# What a Carrier Domain Asks of a Small Helical Binder

The target is a carrier domain-containing protein from an unclassified Rhizobacter, and the binder is a 78-residue minibinder.

Target sequence: MSNKSYALQDVQDCVIQALAKQAGCEARAIGPQHSLKHLGLSSIEATAFVGHIEESLDLMLDLTILYDHATVESLTRYLFDRLVAKTAATAVAVPAGLD

Starting binder sequence: SLTEEDKRIGAAVFSRTMRRIMRDYGSAFDELSPEEKERIFMEYLDENVEEEKRENGSDFDDEEFKAFVLRHFKRLLQ

In silico complex, binder last:
């Protein structure tokens, strides 16, 4: 459990580690332009992959993100944007007494 | 027809359905034929659709909604 802010590279490292775990390959074999589809994850492996990211980044994610983001880089950018939005939403809700 | 909100709910229901299958079957699901996977998915989906309607009062057509969610599952198998 962590409420630290993440750099984009930290998010990418998380995605790569989750992929490496599910695909059974070394993280260093996975680059930013790597296609998620080419790793050949089964339906259960894809579900576990997303679950790993949810736990690591403390996000709630739909599996359909795998259809919208074909590469490590695209998925990383999406997840980073989600973390930024979560932090901004928390800040607005806590200090402003929002209407 | 399905609204954009119905489609958003469908993505969430799809994800919940797969997570429940993973919980119950684990890697054994991967060893099933495509036909068996779809049958099991539809069984779990039926329960999740009923739960969604009960909890949220959604008014989507069940058969149209299930067909939409099944398309997500078929993409996942490819």
């Amino acid at each position: 459990m962590s409420n630290k802010s993440y750099a984009l590279q930290d998010v990418q490292d998380c995605v790569i580690q989750a992929l490496a775990k599910q695909a059974g390959c070394e993280a260093r074999a996975i680059g930013p332009q790597h296609s998620l589809k080419h790793l050949g994850l089964s339906s259960i492996e894809a579900t576990a992959f997303v679950g790993h990211i949810e736990e690591s980044l403390d996000l709630m994610l739909d599996l359909t993100i795998l259809y919208d983001h074909a590469t490590v880089e695209s998925l990383t950018r999406y997840l980073f944007d989600r973390l930024v939005a979560k932090t901004a939403a928390t800040a607005v809700a806590v200090p402003a007494g929002l209407d | 027809s399905l609204t954009e909100e119905d489609k958003r709910i469908g993505a969430a229901v799809f994800s919940r359905t797969m997570r429940r299958i993973m919980r119950d079957y684990g890697s054994a699901f991967d060893e099933l034929s495509p036909e068996e996977k779809e049958r099991i998915f539809m069984e779990y989906l039926d329960e999740n659709v009923e739960e969604e309607k009960r909890e949220n009062g959604s008014d989507f057509d069940d058969e149209e909604f299930k067909a939409f969610v099944l398309r997500h599952f078929k993409r996942l198998l490819q």

Every structure and every binding outcome discussed here was computed; none was measured in a laboratory.

## 1. S15W/H72S

Two edits go into the starting design together: S15W on helix 1 and H72S on helix 4. Does this variant gain or lose affinity relative to the working design?

It is predicted to lose affinity, and by a wide margin, so the working design stays as it is. Before the edits, the binder's Ser15 uses its side chain to hydrogen-bond to the backbone of the target's Leu63. His72 rests against the target's Thr64 and Tyr67, and its own backbone hydrogen-bonds to Tyr67. With Trp15 and Ser72 in place, the model no longer settles on a reliable arrangement, so no new contacts can be read. One plausible inference is size: tryptophan is far bulkier than the serine it replaces. The two edits arrive together, though, so the blame cannot be divided.

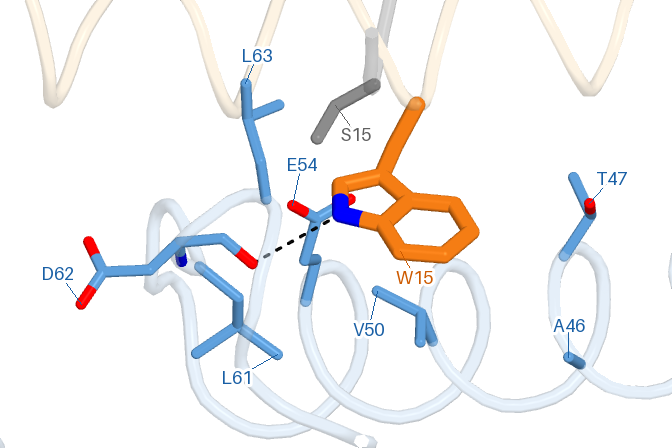
Close-up of S15W, with the old side chain in gray, the new one in orange and the target's residues, including Glu54, Leu61, Asp62 and Leu63, in blue. Only one of the repeated predictions is pictured each time, with dashes for its possible hydrogen bonds; a bond that most other predictions lack is treated as absent in the text.

## 2. S15T/D62E

Position 15 comes up again, now with a much smaller change, S15T, alongside D62E on helix 4. True or false: this pair strengthens binding to the target?

True; binding is predicted to improve, and both edits are carried forward. Thr15 keeps the side-chain hydrogen bond to the backbone of the target's Leu63 and also touches the target's Asp62 and Leu63. Nearby, the binder's Ala11 now reaches the target's Thr64. The binder's own residue 62 has no lasting contact with the target as either Asp or Glu. A reasonable inference is that threonine suits this spot because it keeps serine's hydroxyl and adds a methyl group. The contacts point to position 15, but they do not prove that D62E contributes nothing.

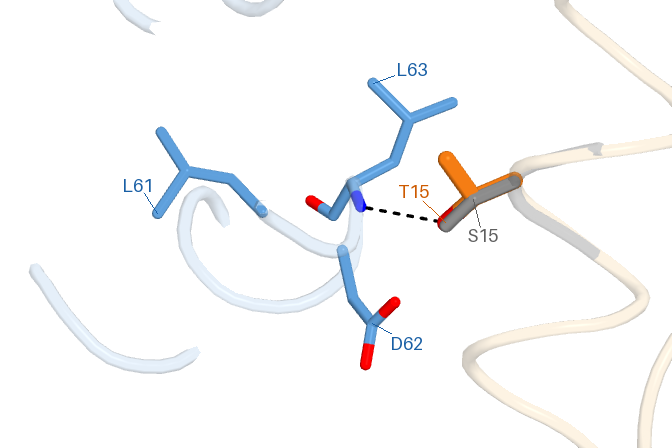
Close-up of S15T, with the target's Leu61, Asp62 and Leu63.

## 3. G26R/R75V

Next come G26R, in a loop, and R75V, on helix 4. In which direction does binding to the target move?

Downward, and steeply, according to the prediction; the working design keeps Gly26 and Arg75. Gly26 only grazes the target's Ile44, while Arg26 lies firmly against it. Val75 still covers the target's Tyr67, as Arg75 does. Met22 gains contact with the target's Ser43, and Asp30 adds hydrogen bonds to that serine's side chain and backbone. Helix 1 pays elsewhere: Ala11 loses Thr64, Phe14 loses Tyr67 and Met18 loses Ser43. The inference is that new contacts around Ser43 do not make up for a looser helix 1. Which edit causes the shift remains open.

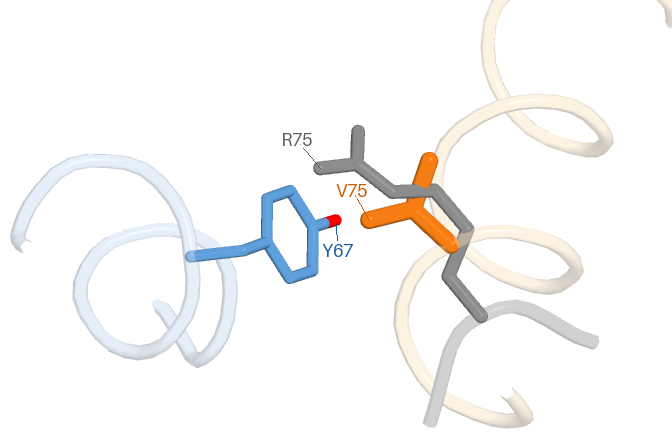
Close-up of R75V, with the target's Tyr67.

## 4. F14H/D30S

Now F14H on helix 1 is paired with D30S on helix 2. Does the variant gain or lose affinity against the working design?

It loses affinity, with a large predicted drop, and neither edit is kept. In the working design, Phe14 lies across the target's Leu63, Thr64 and Tyr67. Asp30 hydrogen-bonds to the target's Ser42 and touches Ile44, despite sitting near the like-charged Glu45. Once both are replaced, the model offers no dependable placement to examine. Histidine is smaller and more polar than phenylalanine, which may suit this largely greasy patch less well, but that is an inference, and D30S could be just as costly.

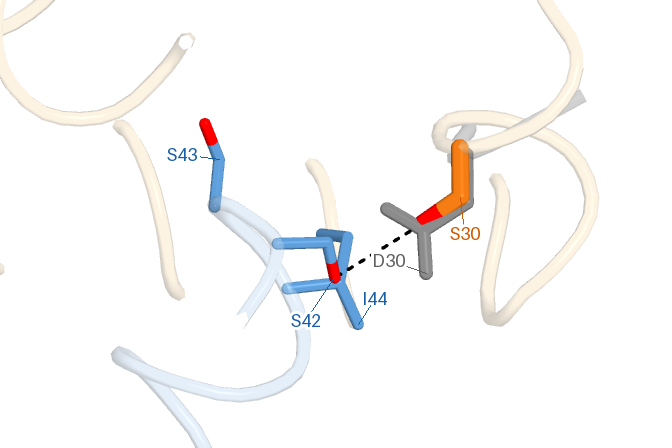
Close-up of D30S, with the target's Ser42, Ser43 and Ile44.

## 5. A11E/D30E

Suppose position 30 keeps its negative charge. The edits are A11E on helix 1 and D30E on helix 2. True or false: together they strengthen binding?

False; binding is predicted to become much weaker, and the working design is unchanged. Glu30 still touches the target's Ser42 and Ile44, but the hydrogen bond that Asp30 makes to Ser42 is gone. Glu11 stays against the target's Asp62 and Thr64, as Ala11 does, but now sets a negative charge beside Asp62. Phe14 also lets go of Tyr67. The inference at position 30 is that charge alone does not replace aspartate, since the longer side chain keeps the charge and loses the bond. How much of the drop belongs to A11E is unknown.

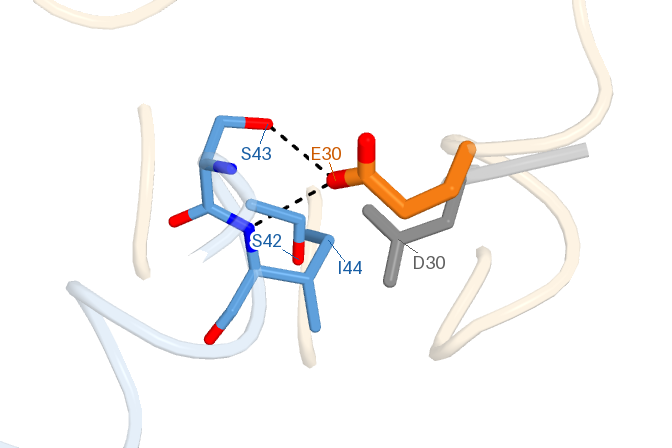
Close-up of D30E, with the target's Ser42, Ser43 and Ile44.

## 6. D30I/R75M

What if position 30 becomes greasy instead? D30I on helix 2 is combined with R75M on helix 4. Which way does binding go?

Downward again, by a large predicted amount, and both edits are dropped. Asp30 brings its hydrogen bond to the target's Ser42 and its contact with Ile44, while Arg75 covers the target's Tyr67. The variant has no trustworthy modelled pose, so the fate of those contacts is unknown. One thing is certain about isoleucine: its side chain cannot form a hydrogen bond to Ser42. That loss may explain part of the result, though R75M changes at the same time.

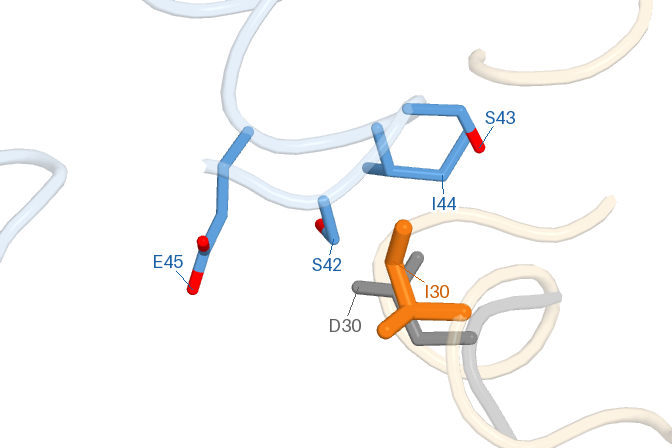
Close-up of D30I, laid onto the earlier design's pose, with the target's Ser42, Ser43, Ile44 and Glu45.

## 7. A12K/R19K

Two lysines enter helix 1: A12K and R19K. Does this variant gain or lose affinity relative to the working design?

It is predicted to gain affinity, and both lysines are carried forward. The contacts alone would not have suggested it. Arg19 forms a salt bridge with the target's Glu54 and a side-chain hydrogen bond to the backbone of Leu61. Lys19 keeps the salt bridge but gives up the hydrogen bond. Position 12 only skims the target's Asp62, before and after. Perhaps a positive charge in the neighborhood of that aspartate helps, but this is an inference, and the listed contacts do not account for the gain.

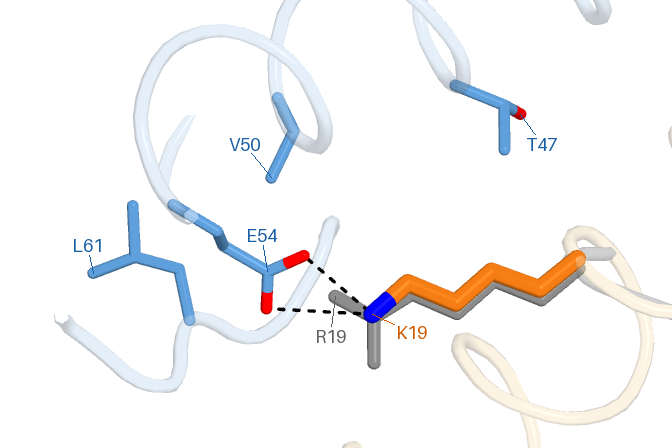
Close-up of R19K, with the target's Thr47, Val50, Glu54 and Leu61.

## 8. L76I/L77V

Near the end of helix 4, two leucines change to other greasy residues: L76I and L77V. True or false: this strengthens binding?

False; the prediction is a large loss, and both leucines stay. At first glance the new contacts look generous. Leu76 touches the target's Ser43, and its backbone hydrogen-bonds to Tyr67; Ile76 keeps both and adds Ala46 and Leu63. Position 77 has only a fleeting brush with Ser43 either way. Elsewhere, however, Phe14 loses Thr64 and Tyr67, and Asp30 loses its packing against Ser42. The inference is that the differently shaped isoleucine gains locally at the expense of better-placed neighbors, though L77V may share the responsibility.

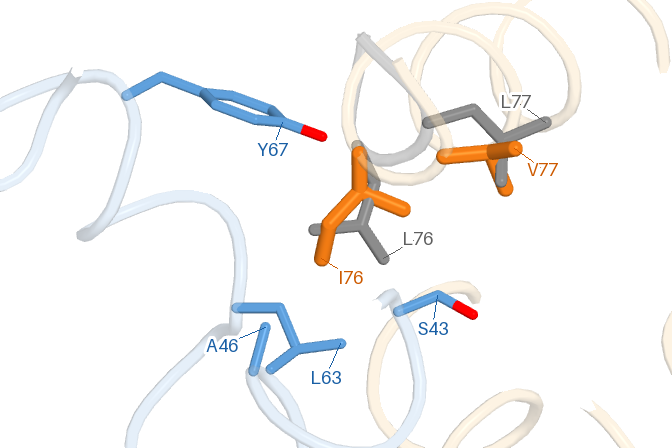
Close-up of L76I and L77V, with the target's Ser43, Ala46, Leu63 and Tyr67.

## 9. F14W/F29A

Would a larger aromatic help at position 14? F14W on helix 1 is tried with F29A on helix 2. In which direction does binding change?

Downward, with a large predicted loss, and both phenylalanines remain. Phe14 spans the target's Leu63, Thr64 and Tyr67, while Phe29 sits against the target's Ile44. The edited complex cannot be modelled with any confidence, so it shows nothing about how Trp14 would fit. Alanine leaves very little side chain to cover Ile44, which is a plausible cost. This is therefore not a clean test of tryptophan.

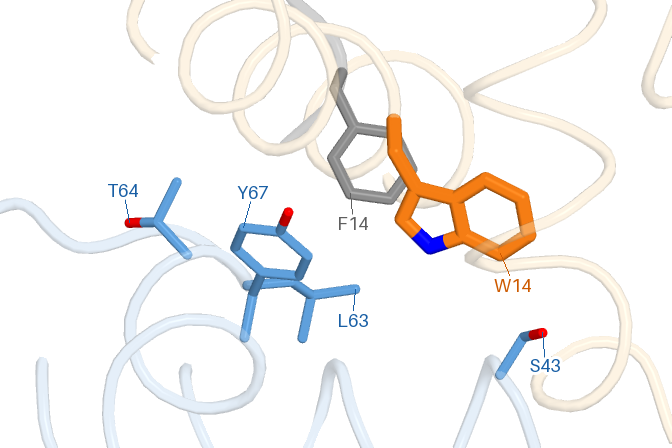
Close-up of F14W, with the target's Ser43, Leu63, Thr64 and Tyr67.

## 10. M22K/R75Y

The next pair is M22K on helix 1 and R75Y on helix 4. Does the variant gain or lose affinity?

It is predicted to lose affinity, plainly though not drastically, so the working design stands. Lys22 touches the same target residues as Met22: Ile44, Thr47 and Ala48. Tyr75 likewise stays on the target's Tyr67. The visible damage lies elsewhere, as Phe14 loses Thr64 and Tyr67, and the backbone hydrogen bond from Leu76 to Tyr67 disappears. A likely inference is that a charged lysine is less at home than methionine beside Ile44 and Ala48, even when the list of neighbors is unchanged.

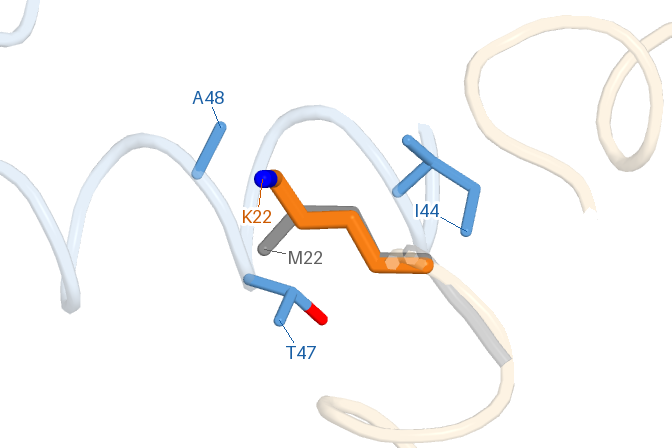
Close-up of M22K, with the target's Ile44, Thr47 and Ala48.

## 11. M22L/H72L

Now position 22 stays nonpolar with M22L, and helix 4 receives H72L. True or false: binding gets stronger?

False; binding is predicted to be essentially unchanged, and the edits are not carried forward. Leu22 meets the same Ile44, Thr47 and Ala48 of the target. Leu72 holds on to Thr64 and Tyr67, and the backbone hydrogen bond to Tyr67 survives. Met18 gains Thr47 and Leu76 gains Tyr67, but Asp30 loses its packing against Ser42 and Ile44 and sits close to the like-charged Glu45. It seems fair to infer that leucine is an acceptable nonpolar stand-in for methionine here, unless the two edits hide opposing effects.

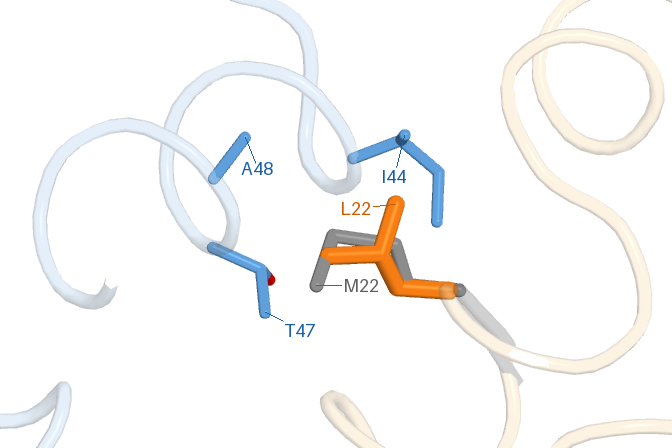
Close-up of M22L, with the target's Ile44, Thr47 and Ala48.

## 12. F29V/D30F

Two neighbors on helix 2 change at once: F29V and D30F. Which way does binding to the target move?

Downward, and far, in the prediction; Phe29 and Asp30 both stay. Phe29 covers the target's Ile44, and Asp30 hydrogen-bonds to Ser42 while touching Ser42 and Ile44. The replacements leave the model without a believable pose, so there are no new contacts to compare. Phenylalanine's side chain cannot supply the hydrogen bond that aspartate gives, a probable part of the cost. Shrinking Phe29 to valine may add to it.

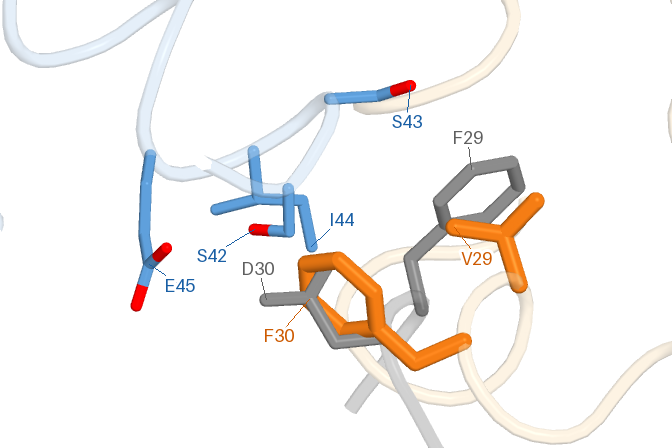
Close-up of D30F and F29V, with the target's Ser42, Ser43, Ile44 and Glu45.

## 13. M22I/D30S

D30S returns with a new partner, M22I on helix 1. Does the pair gain or lose affinity relative to the working design?

It loses affinity, again by a large predicted margin, and neither edit is adopted. The working design has Met22 against the target's Ile44, Thr47 and Ala48, and Asp30 bonded to Ser42. The variant's placement is too uncertain to show what becomes of either. Serine is shorter than aspartate and carries no charge, so it may be a poor substitute. D30S has now accompanied a large loss with two different partners, which is suggestive but does not clear M22I.

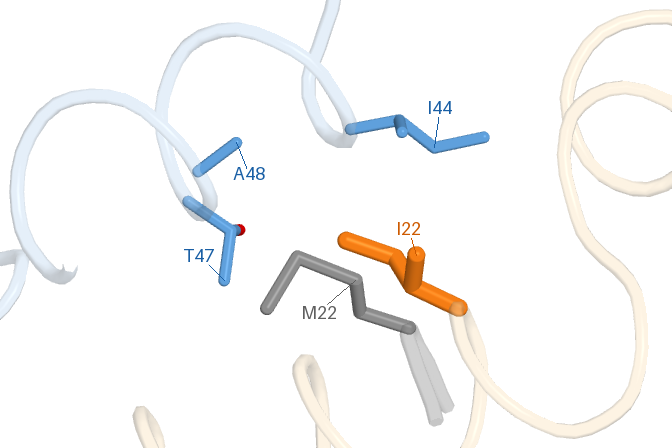
Close-up of M22I, with the target's Ile44, Thr47 and Ala48.

## 14. F73S/R75I

Helix 4 takes both edits this time: F73S and R75I. True or false: they strengthen binding?

False; binding is predicted to weaken greatly, and the working design holds. Position 73 has only a marginal contact with the target's Tyr67, as Phe or as Ser, and Ile75 stays on Tyr67 just as Arg75 does. The changes appear around them. The backbone of Leu76 trades its hydrogen bond to Tyr67 for one to Ser43, and its side chain gains Tyr67, while Phe14 and His72 both lose Thr64. The inference is that helix 4 sits differently on the target; the contacts do not say which edit moves it.

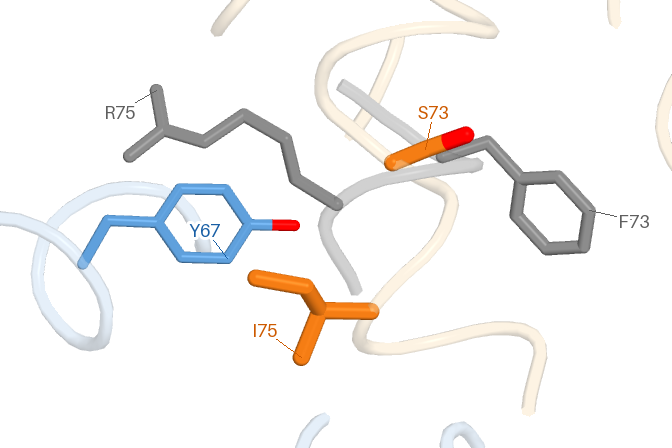
Close-up of R75I and F73S, with the target's Tyr67.

## 15. M22R/L77F

Here is another positive charge at position 22, M22R, with a larger side chain on helix 4, L77F. In which direction does binding change?

Downward, with a large predicted loss, so Met22 and Leu77 remain. Arg22 keeps all three of methionine's neighbors, Ile44, Thr47 and Ala48. Phe77 gains the target's Ser43 and Ala46, and Leu76 gains Leu66 and Tyr67. His72 swaps its backbone hydrogen bond to Tyr67 for a side-chain one. Against that, Ala11 loses Thr64 and Phe14 loses Tyr67. As with lysine, the inference is that a charge suits this mostly nonpolar spot poorly, although L77F could also be at fault.

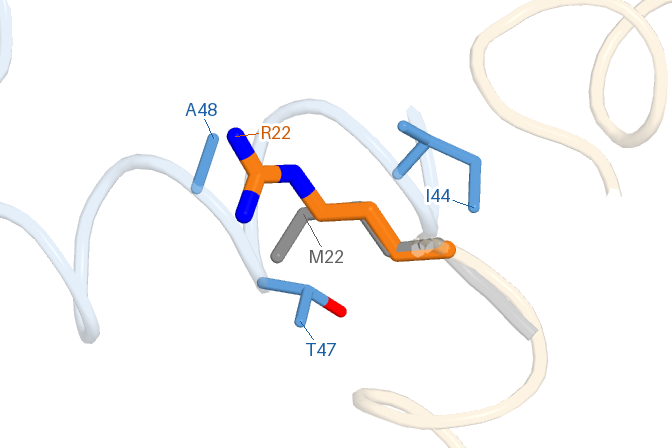
Close-up of M22R, with the target's Ile44, Thr47 and Ala48.

## 16. A11K/D30K

The target shows Asp62 near position 11 and Glu45 near position 30, so lysines look inviting on paper. The edits are A11K and D30K. Does affinity rise or fall?

It falls, by a large predicted amount, and both edits are left behind. Ala11 nestles against the target's Asp62 and Thr64, and Asp30 holds its hydrogen bond to Ser42. With two lysines there, no reliable pose emerges, so any hoped-for charge pairing cannot be seen. Lysine is much longer than alanine, and one inference is that position 11 has little room for it. Opposite charges nearby are evidently no guarantee of a better prediction.

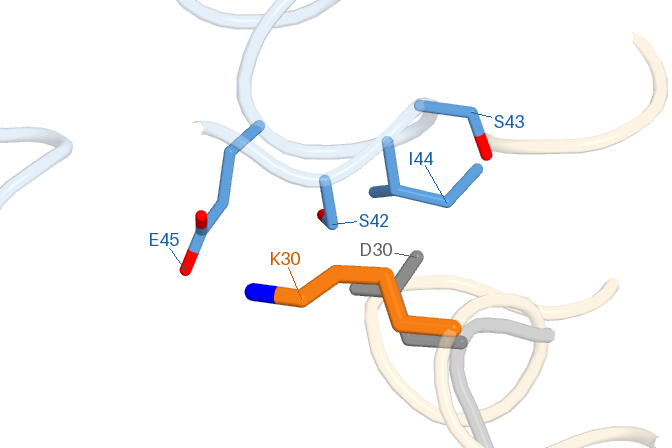
Close-up of D30K, laid onto the earlier design's pose, with the target's Ser42, Ser43, Ile44 and Glu45.

## 17. F14H/M22L

F14H appears again, now beside M22L, both on helix 1. True or false: this variant binds more strongly?

False; a much weaker binder is predicted, and the working design is kept. His14 holds only Leu63 of the three target residues Phe14 touches, losing Thr64 and Tyr67. Leu22 keeps all of methionine's contacts. Met18 gains Thr47, while Asp30 loses its packing on Ser42 and Ile44 and lies near Glu45, the same side effects seen when M22L was paired with H72L and binding held level. That comparison makes F14H the likelier culprit, by inference: histidine is smaller and more polar than phenylalanine.

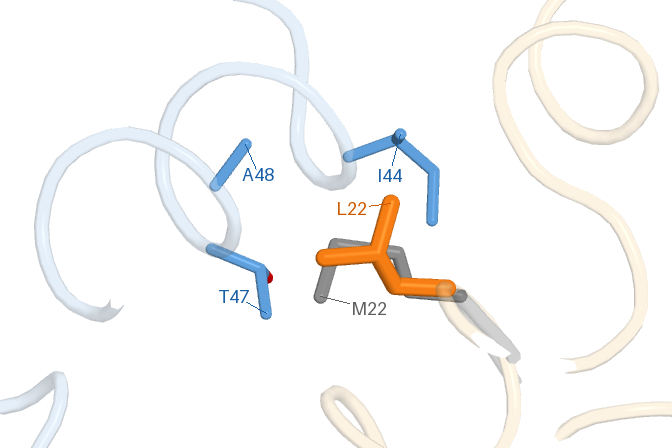
Close-up of M22L, with the target's Ile44, Thr47 and Ala48.

## 18. F14L/L76M

If position 14 needs only grease, leucine might do. F14L on helix 1 is joined by L76M on helix 4. Which way does binding go?

Downward, a plain predicted loss rather than a drastic one, and neither edit is retained. Leu14 has just a faint contact with the target's Leu63 and Thr64, and none with Tyr67. Met76 touches Ser43, Leu63 and Tyr67, but the backbone hydrogen bond to Tyr67 is lost. Asp30 also loses its packing on Ser42, and His72 loses Thr64. The inference is that leucine, lacking phenylalanine's broad aromatic ring, covers too little here, with L76M as a possible accomplice.

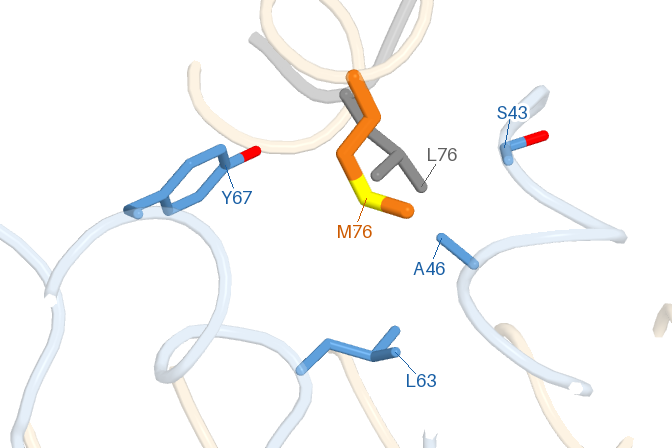
Close-up of L76M, with the target's Ser43, Ala46, Leu63 and Tyr67.

## 19. M22T/L76I

Finally, M22T on helix 1 meets L76I on helix 4. Does this variant gain or lose affinity?

It is predicted to lose a great deal of affinity, and the working design is unchanged. Thr22 touches only the target's Ile44, giving up Thr47 and Ala48. Ile76 keeps Ser43 and the backbone hydrogen bond to Tyr67, and adds side-chain contact with Ala46 and Tyr67. Phe14 loses Thr64 and Tyr67, and Asp30 loses its packing on Ser42, just as when L76I came with L77V. Threonine is shorter than methionine, which probably explains the thinner coverage at 22, but L76I may cost as much.

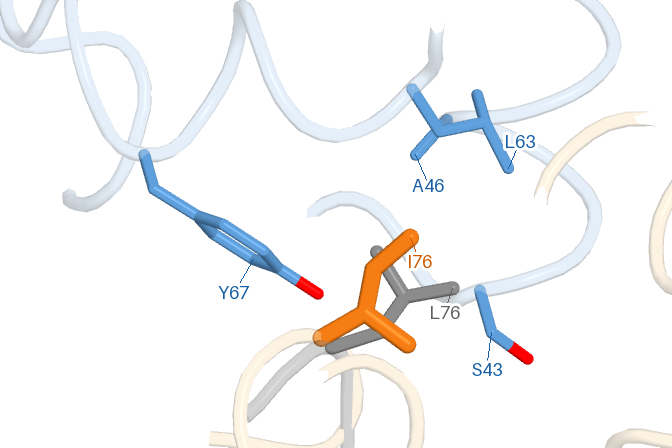
Close-up of L76I, with the target's Ser43, Ala46, Leu63 and Tyr67.

## What this target wants from a binder

The best design overall carries S15T, D62E, A12K and R19K, and it is predicted to bind far better than the start.

Final binder sequence: SLTEEDKRIGAKVFTRTMKRIMRDYGSAFDELSPEEKERIFMEYLDENVEEEKRENGSDFDEEEFKAFVLRHFKRLLQ

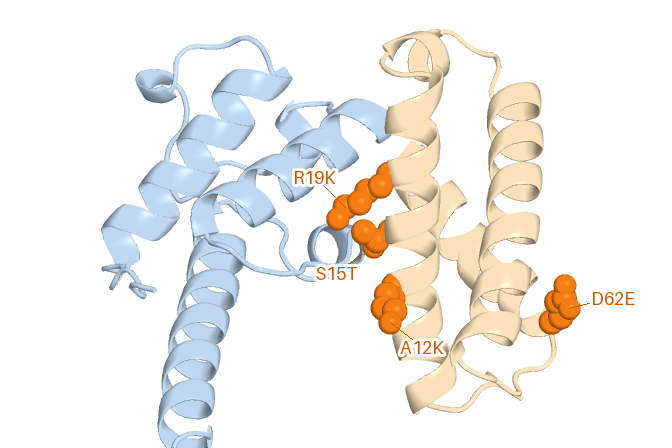
The whole final complex, with the target in pale blue, the binder in pale orange and the side chains that differ from the start as orange spheres.

So what do the predictions favor? On helix 1, they favor phenylalanine at 14, lying across the target's Leu63, Thr64 and Tyr67; histidine and leucine cover less, and tryptophan was never tested apart from F29A. They favor threonine at 15, small and able to hydrogen-bond to the backbone of Leu63, and a positive charge at 19 facing Glu54. Position 22 favors a nonpolar side chain long enough to reach Ile44, Thr47 and Ala48: methionine, with leucine a plausible equal. Lysine, arginine and threonine there all came with losses, as did isoleucine, though its partner D30S clouds that case. Position 11 appears to favor staying small, but both larger residues were tried only alongside changes at 30.

On helix 2, aspartate at 30 is the most consistent preference. Serine, glutamate, isoleucine, phenylalanine and lysine all accompanied large predicted losses, always with a partner edit. Phenylalanine at 29, over Ile44, also seems worth keeping, with the same caution.

On helix 4, leucine at 76 and arginine at 75 are favored, since every replacement came with a loss, even where contact with the target persisted. Position 72 seems to tolerate leucine in place of histidine.

What to avoid, then, is charge at 22, a small or polar side chain at 14, and great bulk at 15. The wider lesson is to look beyond the edited residue: several variants kept or gained contacts at the edit itself, lost them at Phe14, and were still predicted to bind worse.